Mutating an antibody Fv against SpaK

The target was the subtilin biosynthesis sensor protein SpaK from Roseburia, possibly just one domain of it. Its site lay across β-strands and neighbouring loops, with exposed tyrosines and many acidic side chains. All structures and effects on binding described here were computed, not measured.

Target sequence: MKYTTTDELEHFSFTEAYIADVQVTGGFFHMTLSNVTILPENSCNRDIREMRANDLVLKIEEPVIRSLVREGYKVYDANGILMRTCEDEMVNEAAWNETIRSFADGTLYALKRDGENYIFEIDAPDEEEYVLAVSGTHNTASWDRFLNK

Starting Fv: VH: DVQLQESGPSLVKPSQTLSLTCSVTGDDIDDNPWSWIRKFPGNRLEYMGFVFNVGHQYYNPSLKSRISITRDTSKNQYYLDLNSVTTEDTATYYCANYSVDYWGQGTLVTVSA VL: DIVLTQSPATLSVTPGNSVSLSCRASQSRSNRVHWYQQKSHESPRLLIKYANELYSGIPSRFSGSGSGTDFTLSINSVETEDFGMYFCQQSFRRRYTFGGGTKLEIK

Computed backbone of the complex, before any changes:
Amino acid sequence: MKYTTTDELEHFSFTEAYIADVQVTGGFFHMTLSNVTILPENSCNRDIREMRANDLVLKIEEPVIRSLVREGYKVYDANGILMRTCEDEMVNEAAWNETIRSFADGTLYALKRDGENYIFEIDAPDEEEYVLAVSGTHNTASWDRFLNK
Amino acid sequence: DVQLQESGPSLVKPSQTLSLTCSVTGDDIDDNPWSWIRKFPGNRLEYMGFVFNVGHQYYNPSLKSRISITRDTSKNQYYLDLNSVTTEDTATYYCANYSVDYWGQGTLVTVSA
Amino acid sequence: DIVLTQSPATLSVTPGNSVSLSCRASQSRSNRVHWYQQKSHESPRLLIKYANELYSGIPSRFSGSGSGTDFTLSINSVETEDFGMYFCQQSFRRRYTFGGGTKLEIK
């Protein structure tokens, strides 16, 4: 990869990023992303404006999956009256890996670091929304070229 | 800047396949997912789906297996095919980018015997 | 499915006055509601992203607000060029859906 950052997660925006692949192998959590915004503060961005990247590989070292939540919602009628509630659902640990792999072809809406945790907000292809928490040490992002945003 | 231009027939007979082209300038079609959206008479908008690279697309379930969105990177174009059309498919069809930030100018397709 | 209910269906206003357009979502999850304008014989134009973020090039007389299920597009001091259709759109769960629209017309 021509460009690489280490521990600069806050110098990207992952809103509306396309998820091409997700893997947990070899002591790393991997996510391959397209339509990633690269902020002017990013150490690899020589432009004074936002840029974009495809095929960006995000890696988290020493990953431990901490939680995976399928987000619930409330349903209302046209007058704003509550009709039903679908509660948040903790995904069972036995299904974590399968569910995480199913995020391919989904959309990443947010990724942020909160202490040791990386918090992913994902719209999955099954039309459900998930919050994934992965703890880890260093993050790296790697990509080959800048695109205009 | 990126520009999108729809082209194709303005009249299609029932039971035929509606086929439209979106020509993209100012961006490489390989670099984004690309969408189709339609607007029915009466101002109802419907998101139809998107295409990205091979094997990566989304189709609105309401269109079931009738829809196909494909692309040709050598021409910098992507396509909509909607099979077995009825008069209820009469609409203005728009191409748009993945985030739906910007739209083509639209093309009216009438389905009529 | 997430349904967006826009009200009123038609809003008549004298230029120079201010208006508010309502969008109510059938599900409350986030601020992923966006607003578009469509004038006669034109393509839709994005006005507001994520409930309240004014899109680049859009006049500051447009603003958005709201959370949960209730979202509002406000136009301060309506100009004659503002007449047309206004749609809200939600981007939850890949099922991008649009409201039925509000027609803004001259009083």

Binder residues are marked HC (heavy chain) or LC (light chain), and unmarked residues belong to the target. Numbering is sequential along each chain and follows no antibody scheme. Each round was compared with the working design, the best obtained up to that point.

Round 1 introduced LC R32Q and LC Y96T, and predicted binding held steady. In CDR-L1, LC R32 had rested against Y109 and formed salt bridges with D123 and E129. Glutamine kept only the tyrosine contact, suggesting that the bridges were dispensable. LC position 96 made no lasting contact with either side chain. Neither mutation was kept.

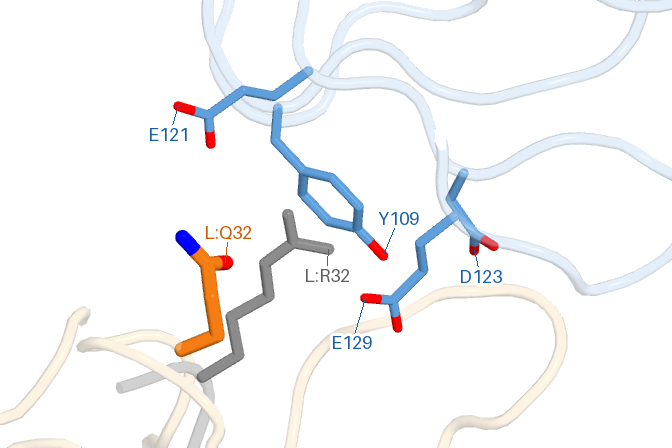
LC R32Q beside target Y109, E121, D123 and E129, with the old side chain gray, the new one orange and target residues blue, as in all close-ups. Throughout, dashed lines are the polar contacts of just the one model drawn; the text counts only contacts that most of the models share.

The round 2 variant, carrying HC S99G and LC R95K, matched the working design in predicted binding. Glycine removed the CDR-H3 hydrogen bond to E16. In CDR-L3, lysine packed less against E127 than arginine had, but its positive charge preserved the salt bridge. The variant was set aside.

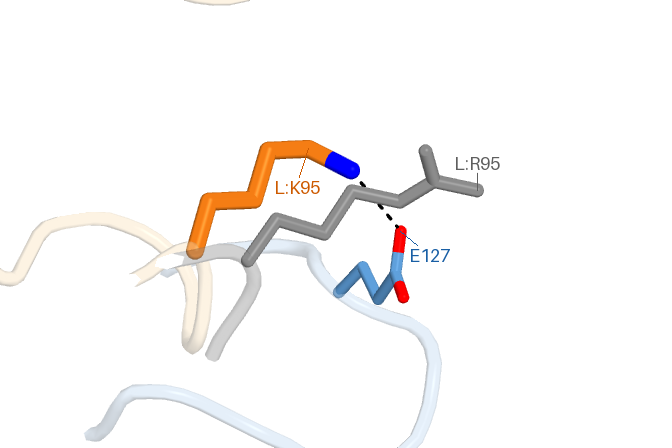
LC R95K beside target E127.

Round 3 paired LC S28F with LC S91G, probably a neutral change for binding. LC S28 had hydrogen-bonded to K74, backbone to backbone, whereas phenylalanine only grazed that residue. LC position 91 remained peripheral. LC R29 lost its links to E71 and G72, while LC F92 settled against E129. The starting design stayed in place.

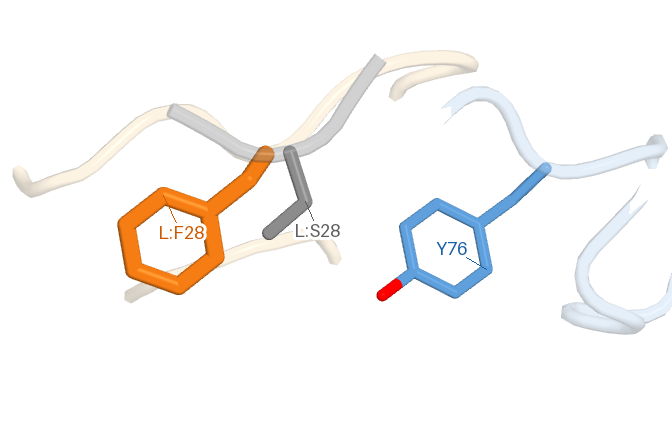
LC S28F beside target Y76.

Round 4 tested HC S99D with LC R32E, which was predicted to bind worse and was dropped. Aspartate lost the serine's hydrogen bond to E16. Glutamate gave up the arginine's contacts with Y109, D123 and E129 and lay near the like-charged E16. Since uncharged replacements had been tolerated at both positions, repulsion from the acidic surface was a plausible cause, though neither mutation was tested alone.

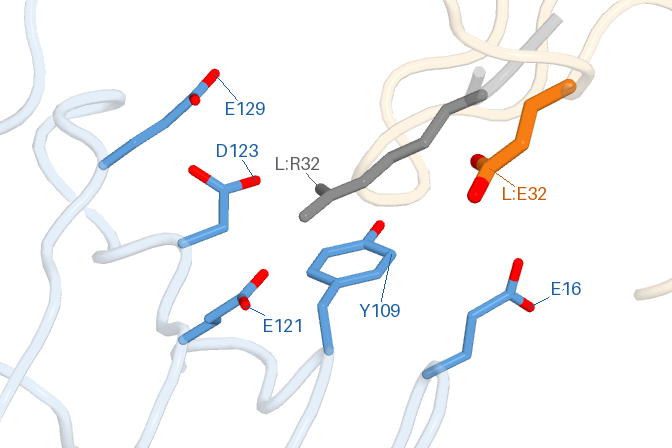
LC R32E beside target E16, Y109, E121, D123 and E129.

With HC D27N and LC R29Y in round 5, the modelled association seemed to hold. HC position 27 had no steady contact before or after. LC R29 had lain along E71, G72 and Y73, pairing with the glutamate and hydrogen-bonding to the glycine backbone. Tyrosine did none of this, so that attachment appeared nonessential. Neither change was retained.

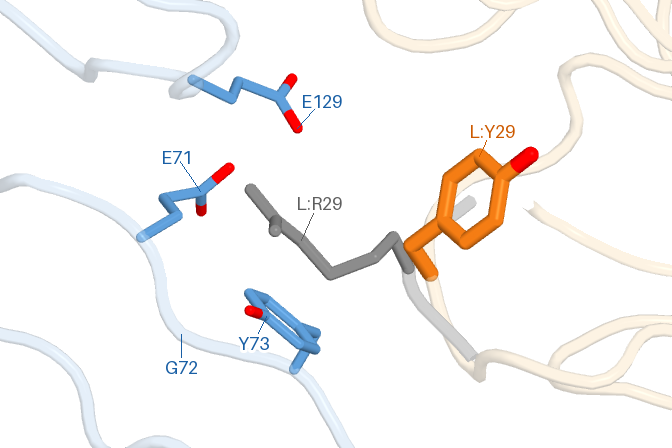
LC R29Y beside target E71, G72, Y73 and E129.

Round 6 combined HC D31Q and LC R32I, which equalled the working design in computed binding. In CDR-H1, glutamine preserved the aspartate's backbone hydrogen bond to R52 and its packing on L147, while the salt bridge to R145 became a hydrogen bond. Isoleucine, like glutamine earlier at LC position 32, kept the Y109 contact without salt bridges. The pair was not adopted.

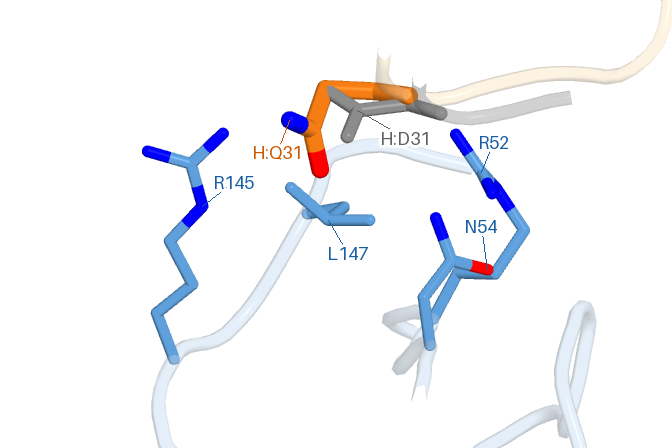
HC D31Q beside target R52, N54, R145 and L147.

Round 7 brought HC F52N and LC F92M, probably a better binder according to the prediction. In CDR-H2, phenylalanine had leaned on Y18 and S34. The smaller, polar asparagine left S34 but both packed against Y18 and hydrogen-bonded to it, and HC V54 also reached that ring. LC position 92 only brushed D123 and E129 in either form. A closer fit around Y18 may have helped, although the mutations were not separated. Both entered the working design.

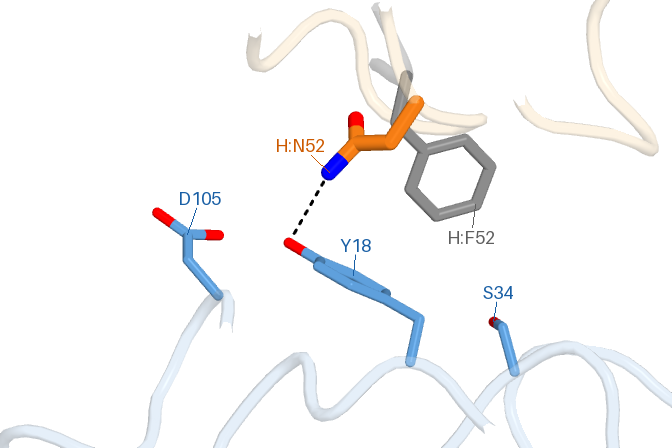
HC F52N beside target Y18, S34 and D105.

The round 8 variant, HC Y58P with LC S91A, brought no predicted gain or loss. Proline removed a glancing contact with E127, and alanine stayed as marginal to Y109 and D123 as serine had been. In CDR-H1, HC D27 and HC D28 took over interactions with R52, N54 and R145 from HC D31, suggesting that this acidic loop could meet the basic patch in several ways. The variant was not kept.

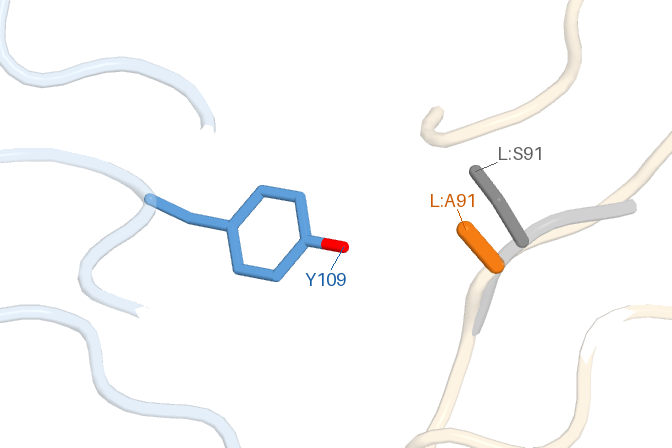
LC S91A beside target Y109.

With LC Y50D and LC R93T in round 9, predicted binding stayed level. Aspartate lost the tyrosine's packing on T15 and hydrogen bond to E16. Threonine lost the arginine's packing on Y73 and E129, along with backbone hydrogen bonds to D123 and E129. New hydrogen bonds, from LC S91 to E16 and from the LC R94 backbone to D123, may have compensated. The working design was unchanged.

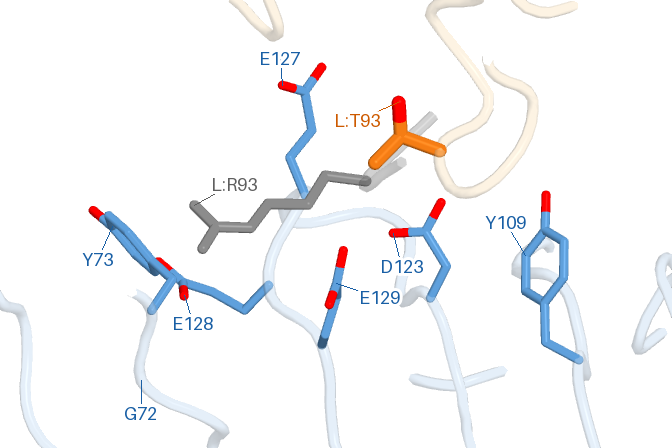
LC R93T beside target G72, Y73, Y109, D123, E127, E128 and E129.

Round 10 introduced HC Y98R and LC R94Q, which outperformed the working design in predicted binding. In CDR-H3, tyrosine had scarcely reached E16 and T107, whereas the long, flexible arginine hydrogen-bonded to T107. Glutamine kept the LC R94 hydrogen bond to the D105 backbone and replaced packing on D123 with a hydrogen bond to its backbone. Either new bond could have contributed, even as HC N52 lost its hydrogen bond to Y18. Both mutations were carried forward.

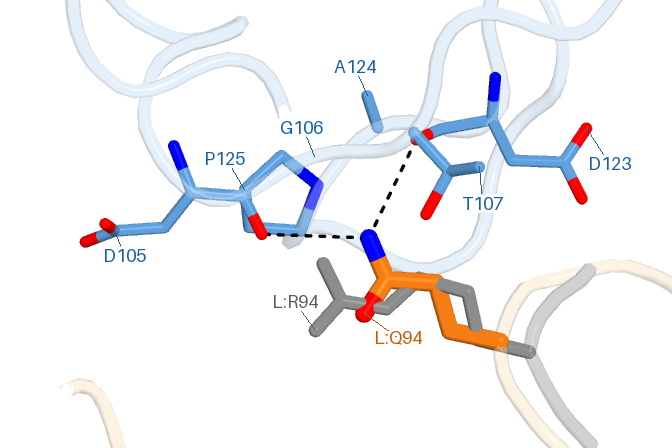
LC R94Q beside target D105, G106, T107, D123, A124 and P125.

Round 11 tried HC H56K with LC R29V, a change computed to be about neutral. Histidine had packed against Y18 and D105, and lysine traded this for a salt bridge to D105. LC R29, by then paired with E129, gave way to a valine with no lasting contact. Gains and losses may have cancelled, and neither mutation was kept.

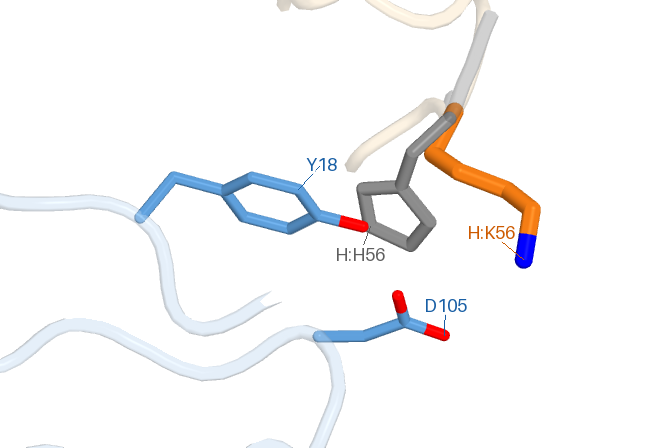
HC H56K beside target Y18 and D105.

The round 12 variant, HC D31N with LC S28R, was expected to bind worse and was discarded. Asparagine still contacted R52 and L147 but lost the R145 salt bridge and the backbone hydrogen bond to N54. Arginine lost the serine's backbone bond to K74 and found no new partner. Similar losses had been tolerated separately in earlier rounds, so the contacts did not fully explain the decline.

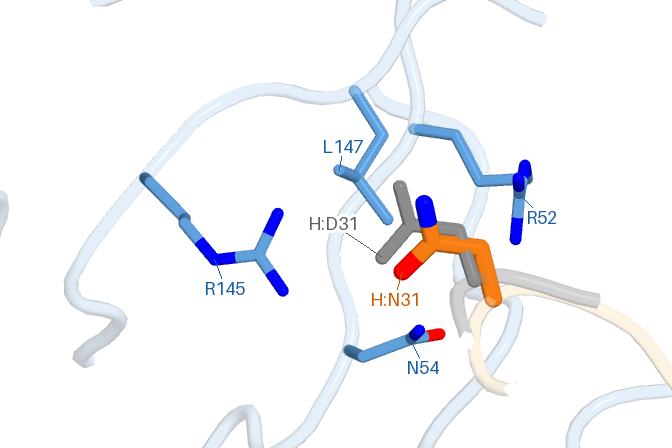
HC D31N beside target R52, N54, R145 and L147.

With HC P33Q and LC N31E in round 13, the modelled association seemed to improve. Proline had made no steady contact, but glutamine extended from CDR-H1 to pack against Y18. LC position 31 stayed clear of the target. Elsewhere, HC D27 paired with R52, HC D31 gained a hydrogen bond to N54 and HC N52 gained one to D105, while HC N32, HC N53 and HC H56 lost contacts. Replacing the rigid proline may have let the loops resettle, though its effect was not isolated. Both mutations joined the working design.

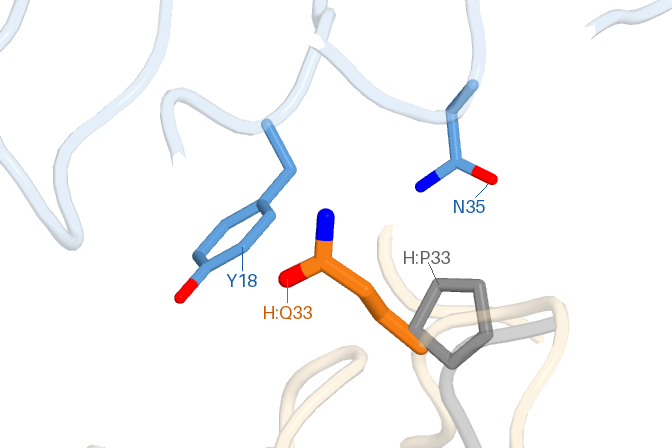
HC P33Q beside target Y18 and N35.

Round 14 paired HC I29V with HC H56K and matched the working design in predicted binding. HC position 29 remained out of contact. Lysine kept the histidine's packing on D105 and exchanged its hydrogen bond for a salt bridge, while HC N52 lost its own bond to D105. Again the added charge brought no evident advantage, and the pair was left out.

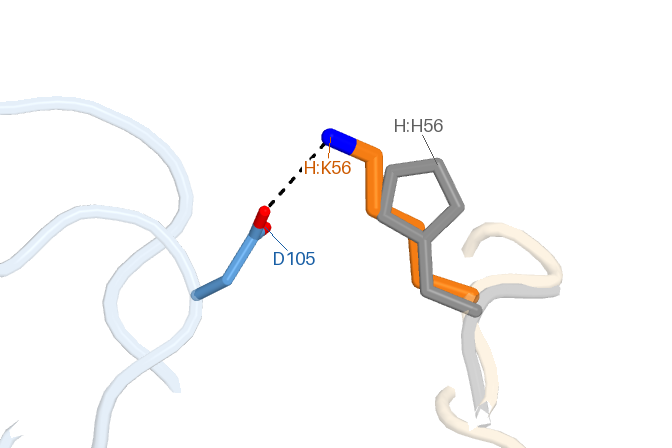
HC H56K beside target D105.

Round 15 combined HC D31N with HC N53M, probably neutral for binding. Asparagine lost the R145 salt bridge and the side-chain hydrogen bond to N54, but kept the backbone bonds to R52 and N54 and the L147 contact. Methionine extended the CDR-H2 packing from Y18 to S34. This hinted that LC S28R had contributed to the round 12 decline, although methionine might instead have masked a cost here. Neither mutation was adopted.

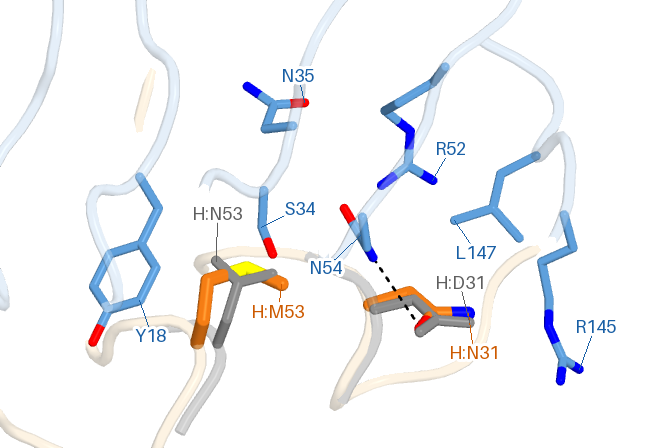
HC D31N and HC N53M beside target Y18, S34, N35, R52, N54, R145 and L147.

The best design was therefore that of round 13, carrying HC P33Q, HC F52N, HC Y98R, LC N31E, LC F92M and LC R94Q. It was predicted to bind far better than the starting Fv, with a confidently modelled interface.

Final Fv: VH: DVQLQESGPSLVKPSQTLSLTCSVTGDDIDDNQWSWIRKFPGNRLEYMGFVNNVGHQYYNPSLKSRISITRDTSKNQYYLDLNSVTTEDTATYYCANRSVDYWGQGTLVTVSA VL: DIVLTQSPATLSVTPGNSVSLSCRASQSRSERVHWYQQKSHESPRLLIKYANELYSGIPSRFSGSGSGTDFTLSINSVETEDFGMYFCQQSMRQRYTFGGGTKLEIK

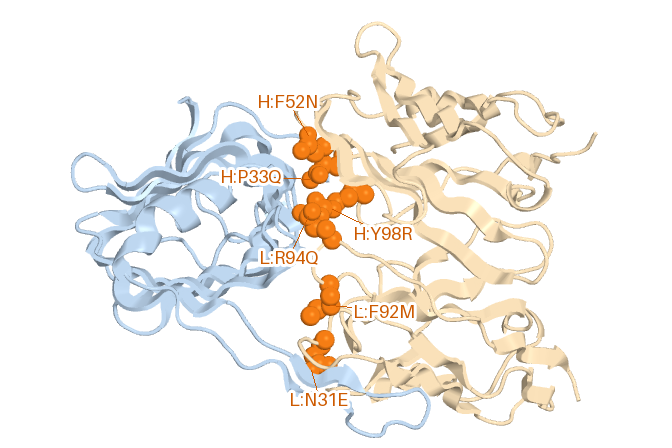
The final complex, with the target pale blue, the binder pale orange and side chains that differ from the start as orange spheres.

For this target, the predictions favored surrounding Y18 with modestly sized side chains (HC Q33, HC N52, HC N53 and HC V54) and offering hydrogen bonds to D105 (HC N52 and HC H56) and T107 (HC R98). Glutamine was accommodated at LC position 94. Because mutations came in pairs, these preferences applied to combinations.

The favored design also matched charge locally. HC D27 and HC D31 faced R52 and R145, while LC R29, LC R32, LC R93 and LC R95 faced E71, D123, E127 and E129. LC K49, LC Y50 and HC S99 held E16, and the backbones of LC S26 and LC S28 paired with Y76 and K74. Many of these contacts seemed individually replaceable, and a new salt bridge to D105 brought no predicted gain. The combinations to avoid were acidic side chains at both HC position 99 and LC position 32, near E16, and HC D31N together with LC S28R.